# Nanobody substitutions against a Neorhizobium DUF982 domain-containing protein

Target: MSIVIETKFDVRWREPVWVKTAAGTPEAVRGPRQALQYLTRRSPVVDNAAFDRAKHTCVAALRKEASCDAARQSFITATRQAHLDA

Starting nanobody, numbered sequentially: QVQLVESGGGSVQPGESLRLSCQASGRIESFDNLAWYRQAPGKQRELVARISIDLRITYGDSAWGRFTISRDNTRNTVYLQMTSLNVEDTAVYYCNGRLEPFNENEPPKDYWGRGTQVTVSS

Predicted complex (target, then binder):
Amino acid sequence: MSIVIETKFDVRWREPVWVKTAAGTPEAVRGPRQALQYLTRRSPVVDNAAFDRAKHTCVAALRKEASCDAARQSFITATRQAHLDA
Amino acid sequence: QVQLVESGGGSVQPGESLRLSCQASGRIESFDNLAWYRQAPGKQRELVARISIDLRITYGDSAWGRFTISRDNTRNTVYLQMTSLNVEDTAVYYCNGRLEPFNENEPPKDYWGRGTQVTVSS
């Protein structure tokens, strides 16, 4: 028997990932939920394969189907490839 | 400002099906939650179905097994497919979108459509 307990708290990374806003200023992304918000709503770059992979991995991390570190690394890769790292 | 506009309501007989649509002016992919609520005369508004940013779906008790929420990011639309309708499903159905703030110092935002009437009568 498995018990699934959903928490209201966001999963957070120990170290933030720094990214650029549309205005070019730096912004800290502290977990998979914020990463999804950035990739879908806040990024000046729209879509590419690395973004799609990062979204998928972040969703998986929120669903406890992938590790938080895997989501963080996938997000770093996507933002660096798009030159959005700050 | 994000606007949500429902359509597809109407009058049907028991046992029939309806599909409600909710068109958003902004990207639906970015909402933390997209949901359908309903309010029957003399009753409190209740959750019908919700889909979260992590794609989890929650159904209200009255909808379970008969209704399906879905979204189409390309058409920027959220759907509620209703089957096996009965008179107790008569209500105004509302589309709701919730944006959680990126920076925790801001309050969340809820956006509501004006609603669409569904009437089930023989």
């Amino acid at each position: 028997m498995s018990i699934v307990i959903e928490t209201k708290f966001d999963v957070r990374w120990r170290e933030p990932v720094w990214v650029k806003t549309a205005a070019g200023t730096p912004e800290a992304v502290r977990g998979p939920r914020q990463a999804l918000q950035y990739l879908t709503r806040r990024s000046p770059v729209v879509d590419n394969a690395a973004f799609d992979r990062a979204k998928h991995t972040c969703v998986a991390a929120l669903r406890k189907e992938a590790s938080c570190d895997a989501a963080r690394q996938s997000f770093i890769t996507a933002t660096r490839q798009a030159h959005l790292d700050a | 400002q994000v606007q949500l506009v429902e359509s597809g309501g109407g009058s049907v007989q028991p046992g029939e099906s309806l599909r409600l649509s909710c068109q958003a002016s902004g990207r639906i992919e970015s909402f933390d939650n997209l949901a359908w609520y309903r309010q029957a005369p003399g009753k409190q508004r209740e959750l019908v179905a919700r889909i979260s940013i992590d794609l989890r779906i929650t159904y209200g008790d009255s909808a379970w097994g008969r209704f399906t929420i879905s979204r189409d990011n390309t058409r920027n639309t959220v759907y509620l497919q209703m089957t096996s309708l009965n008179v107790e499903d008569t209500a105004v159905y509302y589309c709701n979108g919730r944006l959680e703030p990126f920076n925790e110092n801001e309050p969340p935002k809820d956006y509501w459509g004006r609603g669409t009437q569904v009437t089930v009568s023989s």

All structures and effects on binding described here are computed, not measured.

Step 1. What happens when the nanobody has leucine in place of Arg27, glycine in place of Ser30 and methionine in place of Leu99? Result: The modelled interface deteriorates sharply, leaving no reliable pose. In CDR1, Arg27 hydrogen-bonds to the target's Thr40 backbone, which leucine's side chain cannot do, and Ser30 rests against target Thr40 and Arg41. Leu99 in CDR3 also meets Arg41. The starting sequence remains the working design.

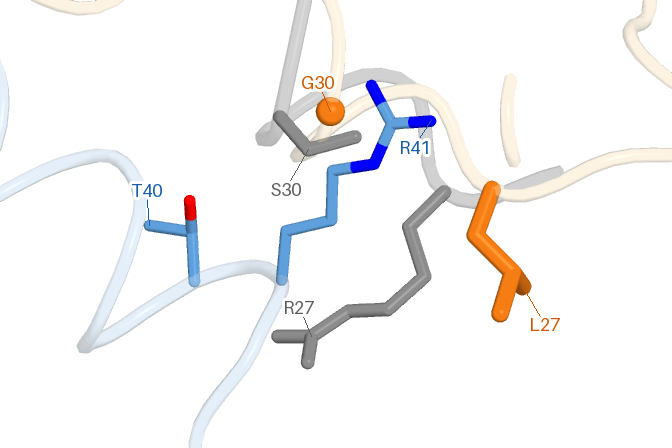
Leu27 and Gly30 overlaid on the earlier pose near target Thr40 and Arg41, with old side chains gray, new ones orange and target residues blue. These views use one predicted model apiece and draw its polar contacts as dashes; the text counts only contacts that most of the models share.

Step 2. What about leucine in place of Ile57, aspartate in place of Glu100 and glutamate in place of Pro108? Result: Predicted binding is greatly impaired, and placement becomes uncertain. Only Glu100 has a steady contact to lose, a backbone hydrogen bond with target Gln37, so contacts explain little here.

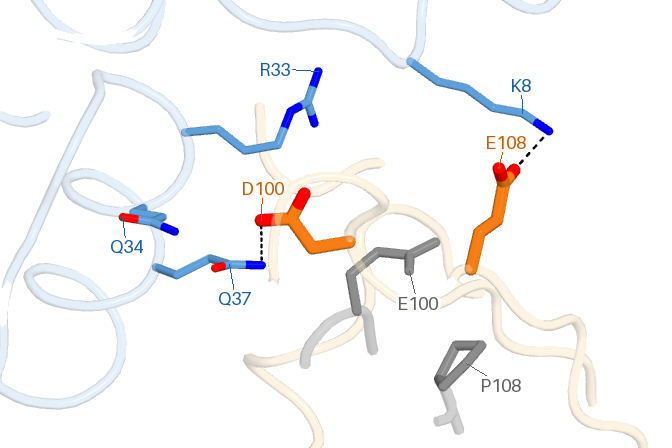
Asp100 and Glu108 with target Lys8, Arg33, Gln34 and Gln37.

Step 3. How does the design fare with methionine in place of Arg27, arginine in place of both Ser30 and Leu55, and leucine in place of Phe102? Result: The modelled interface is far worse, with no dependable fit. Phe102 in CDR3 lies against target Glu27, Gln34, Gln37 and Arg42, a surface leucine may cover poorly. Arginine at 55 also puts charge where CDR2 meets the target's hydrophobic Val59.

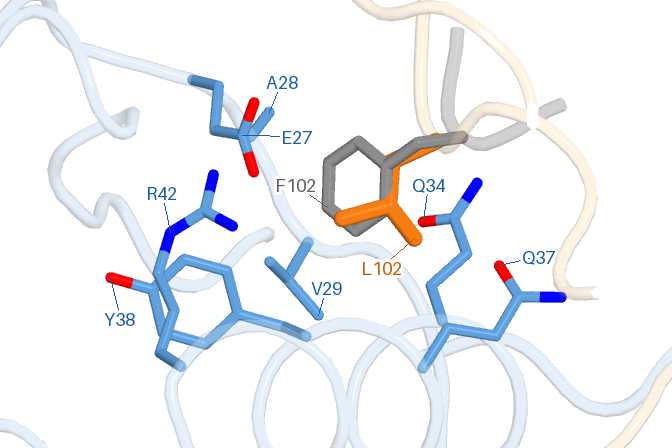
Leu102 with target Glu27, Gln34, Gln37 and Arg42.

Step 4. What follows from tyrosine in place of Glu29, glutamine in place of Arg56, and serine in place of both Pro101 and Phe102? Result: Binding is predicted to suffer badly, and the pose is unresolved. Tyrosine cannot form Glu29's salt bridge with target Lys55, and serine lacks Phe102's ring. Arg56's hydrogen bond to the target's Leu62 backbone is also at risk.

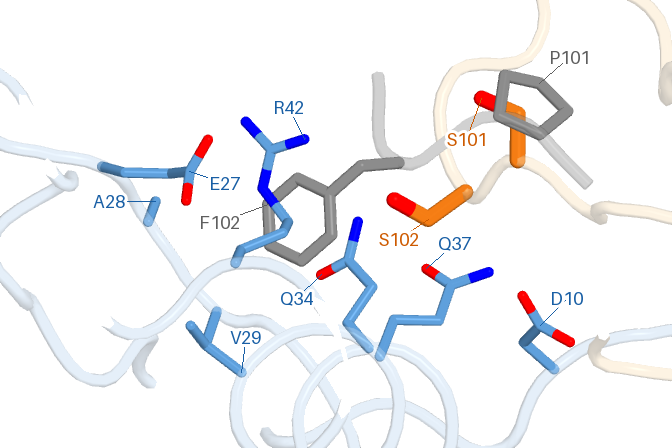
Ser101 and Ser102 overlaid on the earlier pose near target Glu27, Gln34, Gln37 and Arg42.

Step 5. What comes of aspartate in place of Glu29, isoleucine in place of Ser30 and lysine in place of Pro107? Result: The modelled interface improves, and this becomes the working design. Ile30 packs against target Arg41 and adds a backbone hydrogen bond to it. However, the shorter Asp29 only grazes target Thr40 and Lys55, Lys107 has no steady partner, and the nanobody's Glu104 loses its salt bridge with target Arg12. A closer hold on Arg41 may outweigh these losses.

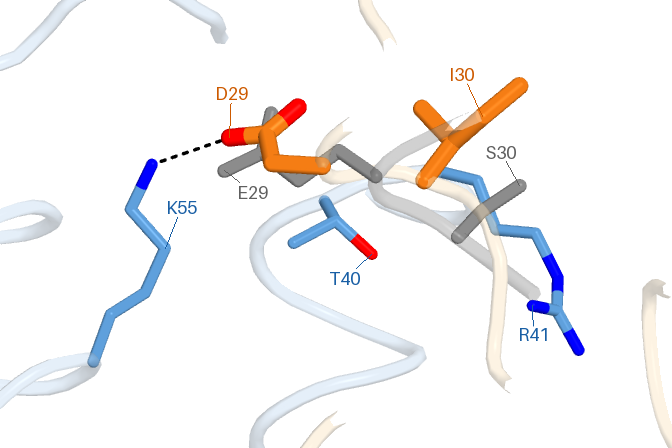
Asp29 and Ile30 with target Thr40, Arg41 and Lys55.

Step 6. What about valine in place of Ile53, serine in place of Leu55, leucine in place of Arg56 and tyrosine in place of Phe102? Result: The modelled interface deteriorates severely, with no trustworthy placement. Smaller side chains at 53 and 55 may weaken CDR2's hydrophobic packing on target Leu36 and Val59. Tyrosine keeps a ring at 102, but its own effect cannot be separated.

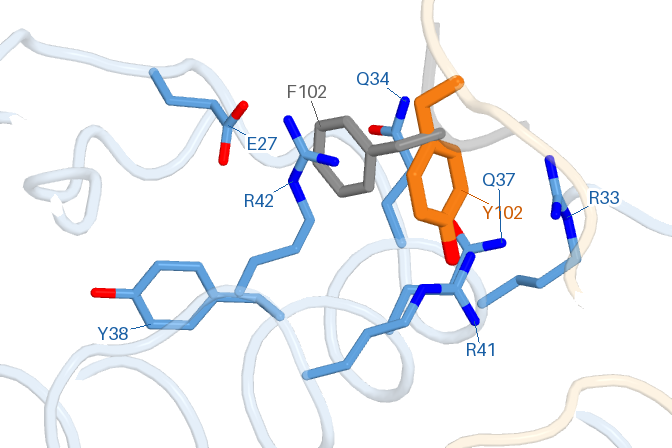
Tyr102 overlaid on the earlier pose near target Glu27, Gln34, Gln37 and Arg42.

Step 7. What happens with tyrosine in place of both Asp32 and Asp54, and alanine in place of Pro101? Result: The set is predicted to impair binding heavily, and no clear pose emerges. Asp32 hydrogen-bonds to target Gln37 and pairs with Arg41, while Asp54 sits against target Leu62 and Arg63. Bulky, neutral rings may suit neither site.

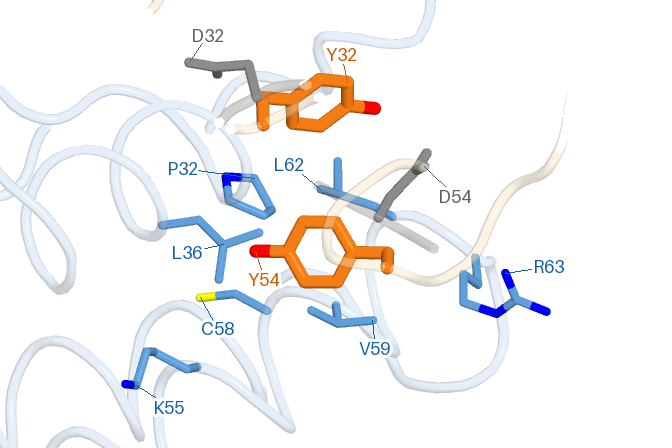
Tyr32 and Tyr54 overlaid on the earlier pose near target Leu36, Val59, Leu62 and Arg63.

Step 8. What is the effect of isoleucine in place of Asn33, glutamine in place of Leu55, leucine in place of Arg56 and arginine in place of Phe102? Result: Predicted binding falls steeply, and the fit is uncertain. Asn33 has no steady contact, but position 55 turns polar beside target Val59, and Arg102 could be repelled by target Arg42.

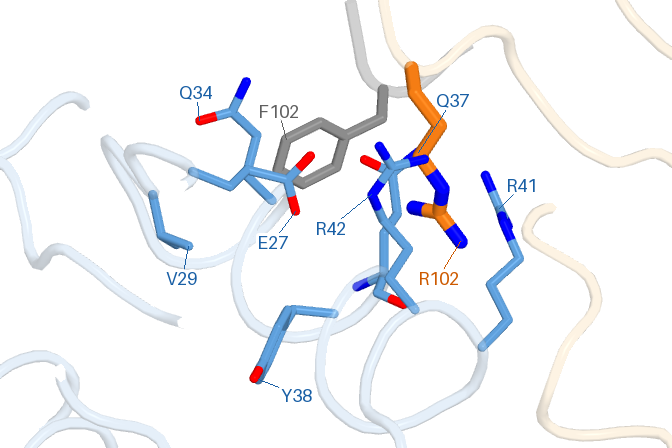
Arg102 overlaid on the earlier pose near target Glu27, Gln37, Arg41 and Arg42.

Step 9. What about serine in place of both Ile30 and Arg50, lysine in place of Arg56 and glutamine in place of Pro101? Result: The modelled interface deteriorates markedly. Ser30 keeps the backbone bond with target Arg41, position 50 still has no steady contact, and Gln101 brushes target Gln37. Lys56, though, loses the hydrogen bond to target Leu62, suggesting that positive charge alone cannot replace arginine. The nanobody's Glu100 also loses its backbone bond with Gln37.

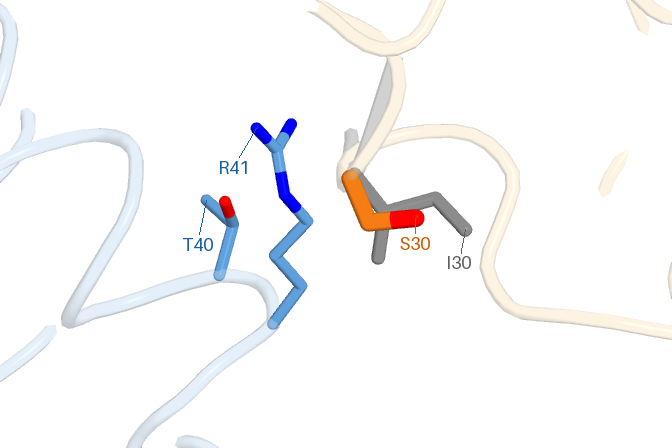
Ser30 with target Thr40 and Arg41.

Step 10. What follows from tryptophan in place of Asp29, tyrosine in place of Leu99 and threonine in place of Glu100? Result: Binding is predicted to be much weaker, with the pose in doubt. Large rings may crowd target Thr40 and Arg41, and Glu100's backbone bonds with target Gln37 and Arg41 could be disturbed.

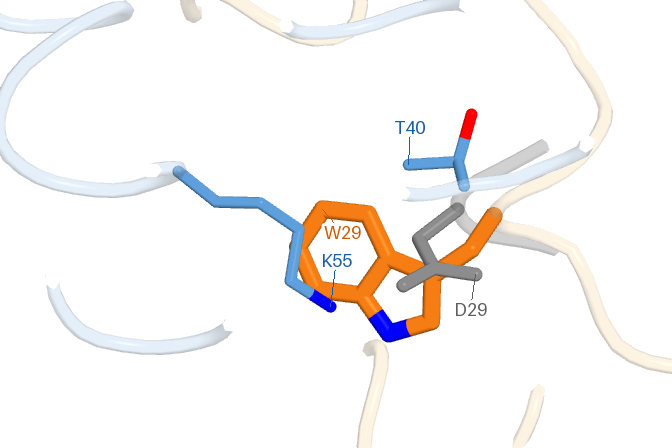
Trp29 overlaid on the earlier pose near target Thr40 and Lys55.

Step 11. How does the design fare with phenylalanine in place of Asp29, serine in place of Arg56 and histidine in place of Leu99? Result: The modelled interface worsens greatly, and no orientation is convincing. Serine is probably too short to reach the target's Leu62 backbone, while position 29 loses its negative charge near target Lys55.

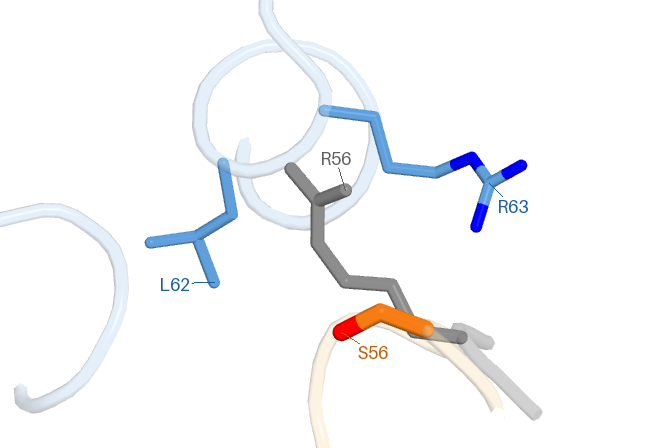
Ser56 with target Leu62 and Arg63.

Step 12. What comes of valine in place of Ile30, proline in place of Asp32 and histidine in place of Arg56? Result: A large loss of binding is predicted, without a reliable pose. Proline cannot reproduce Asp32's salt bridge with target Arg41 and may bend CDR1. Histidine lacks Arg56's reach toward target Leu62.

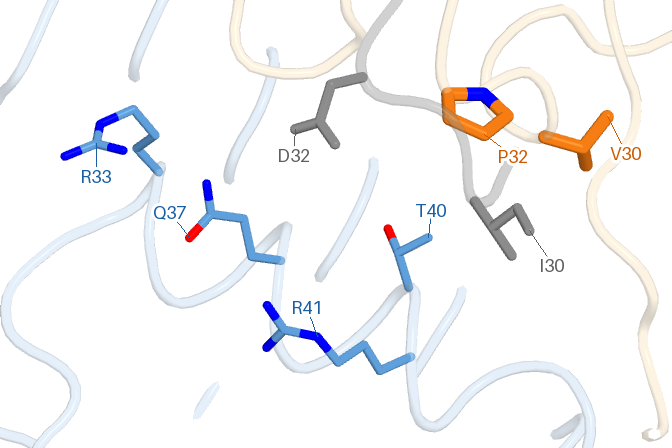
Val30 and Pro32 with target Arg33, Gln37, Thr40 and Arg41.

Step 13. What about glutamate in place of Asp29, leucine in place of both Ile53 and Pro101, and glycine in place of Glu106? Result: The modelled interface deteriorates badly, leaving placement unresolved. Glycine removes the acid that pairs CDR3 with target Arg42. Leucine may also fit differently against target Leu36, or crowd position 101 near target Arg33 and Gln37.

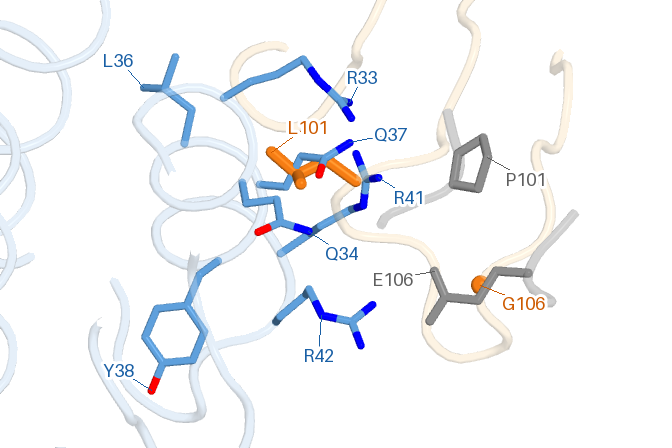
Leu101 and Gly106 overlaid on the earlier pose near target Arg33, Gln37 and Arg42.

Step 14. What happens with asparagine in place of Asp32, lysine in place of Arg50 and leucine in place of Asp54? Result: Predicted binding is strongly impaired, with no dependable fit. Two negative charges disappear from a positively charged site. Asparagine resembles aspartate in shape but cannot form a salt bridge with target Arg41.

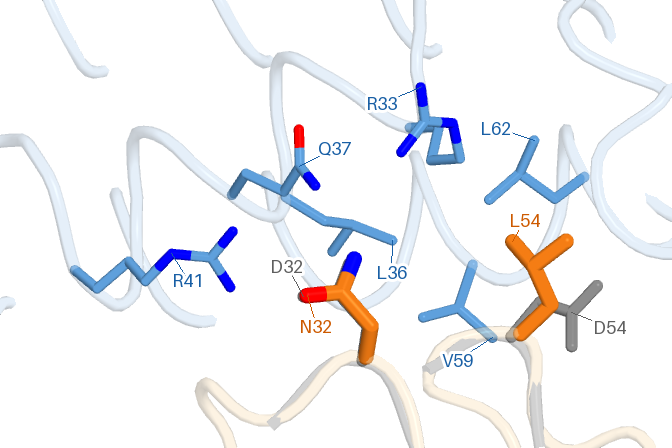
Asn32 and Leu54 overlaid on the earlier pose near target Arg33, Gln37, Arg41 and Leu62.

Step 15. What is the effect of methionine in place of Asp54, glutamate in place of Phe102 and aspartate in place of Glu106? Result: The modelled interface is much poorer, and the pose is unclear. Position 102 trades its ring for a charge near target Glu27, and the shorter Asp106 may fall short of target Arg42.

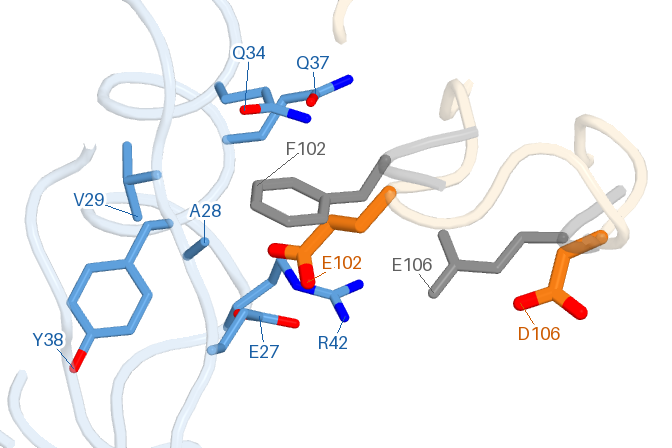
Glu102 and Asp106 overlaid on the earlier pose near target Glu27, Gln34 and Arg42.

Step 16. What follows from glutamate in place of both Ile30 and Arg56, and leucine in place of Glu100? Result: Binding is predicted to drop sharply, with no trustworthy placement. Glutamate cannot donate a side-chain hydrogen bond to the target's Leu62 backbone, and the other substitutions alter two backbone partners of target Arg41.

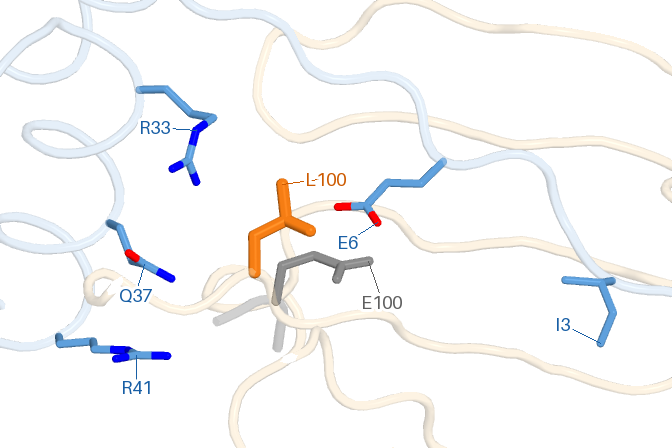
Leu100 with target Arg33, Gln37 and Arg41.

Step 17. What about threonine in place of Ile30, leucine in place of Asp32, glutamate in place of Pro101 and lysine in place of Phe102? Result: The modelled interface deteriorates severely, and the fit is in doubt. Losing both Asp32's pairing with target Arg41 and Phe102's broad packing is a plausible cause.

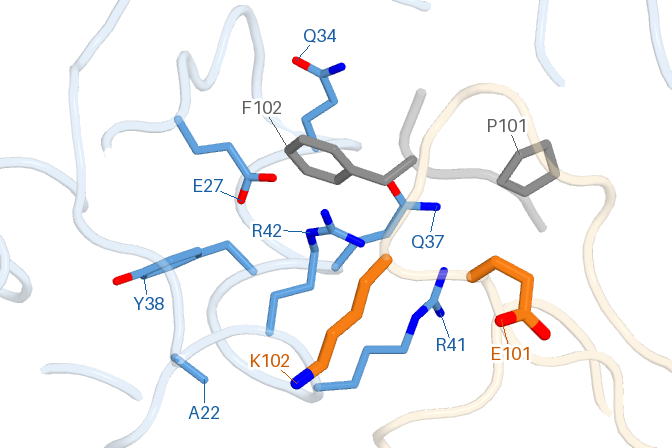
Glu101 and Lys102 overlaid on the earlier pose near target Glu27, Gln37, Arg41 and Arg42.

Step 18. What comes of glutamate in place of Asp29, serine in place of Ile30, histidine in place of Leu99 and glycine in place of Pro101? Result: The set is predicted to improve binding and becomes the working design. Glu29 regains its salt bridge with target Lys55, despite the like charge of target Asp47 nearby. Ser30 meets target Thr40 and keeps the backbone bond with Arg41. His99 packs on Arg41 as leucine did, and Gly101 just reaches target Gln37. Glu100 loses its bond with Gln37, as in step 9, so that bond seems dispensable. Glu29, Ser30 and His99 each appeared in poorer variants too, so no single substitution earns the credit.

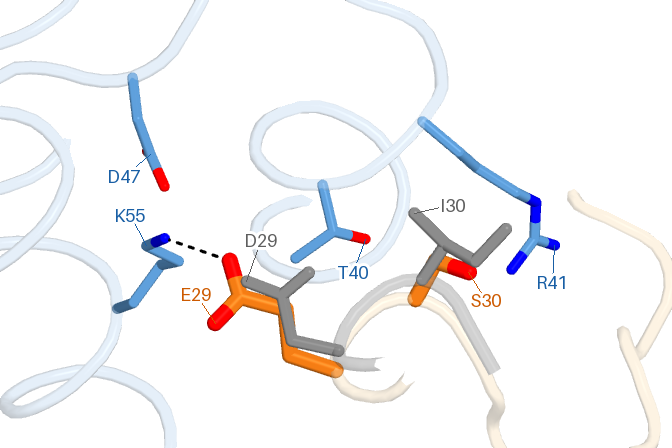
Glu29 and Ser30 with target Thr40, Arg41, Asp47 and Lys55.

The design from step 18 is the best overall. It differs from the start only at His99, Gly101 and Lys107, yet is predicted to bind far better, with moderate confidence in its modelled interface.

Final nanobody: QVQLVESGGGSVQPGESLRLSCQASGRIESFDNLAWYRQAPGKQRELVARISIDLRITYGDSAWGRFTISRDNTRNTVYLQMTSLNVEDTAVYYCNGRHEGFNENEKPKDYWGRGTQVTVSS

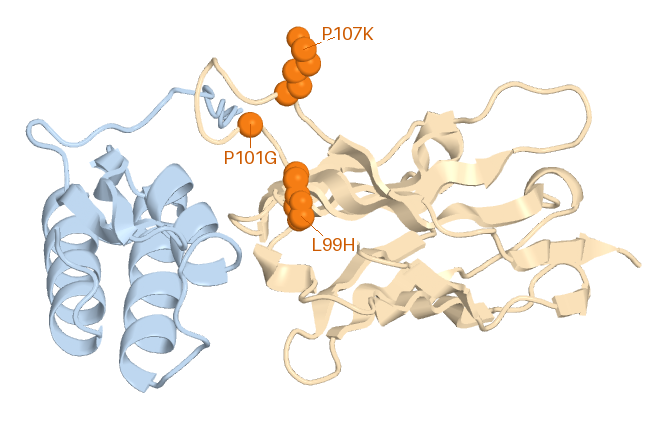
The final complex, with the target pale blue, the nanobody pale orange and side chains that differ from the start as orange spheres.

What does this target want from a binder? The predictions favor acidic side chains facing its positive charges: nanobody Glu29, Asp32, Asp54 and Glu106 pair with target Lys55, Arg41, Arg33 and Arg42, respectively. Target Arg41 is a hub, also met by the nanobody's Ser30, His99 and Glu100. In CDR2, the predictions favor hydrophobic Ile53 and Leu55 against target Leu36 and Val59, with Arg56 reaching the target's Leu62 backbone. In CDR3, they favor Phe102's ring across target Glu27, Gln34, Gln37 and Arg42.

They argue against large rings at nanobody position 29, removing the acids at 32 and 54, polar residues at 55, and replacing Arg56 or Phe102. Because substitutions always came in groups, each of these preferences remains an inference.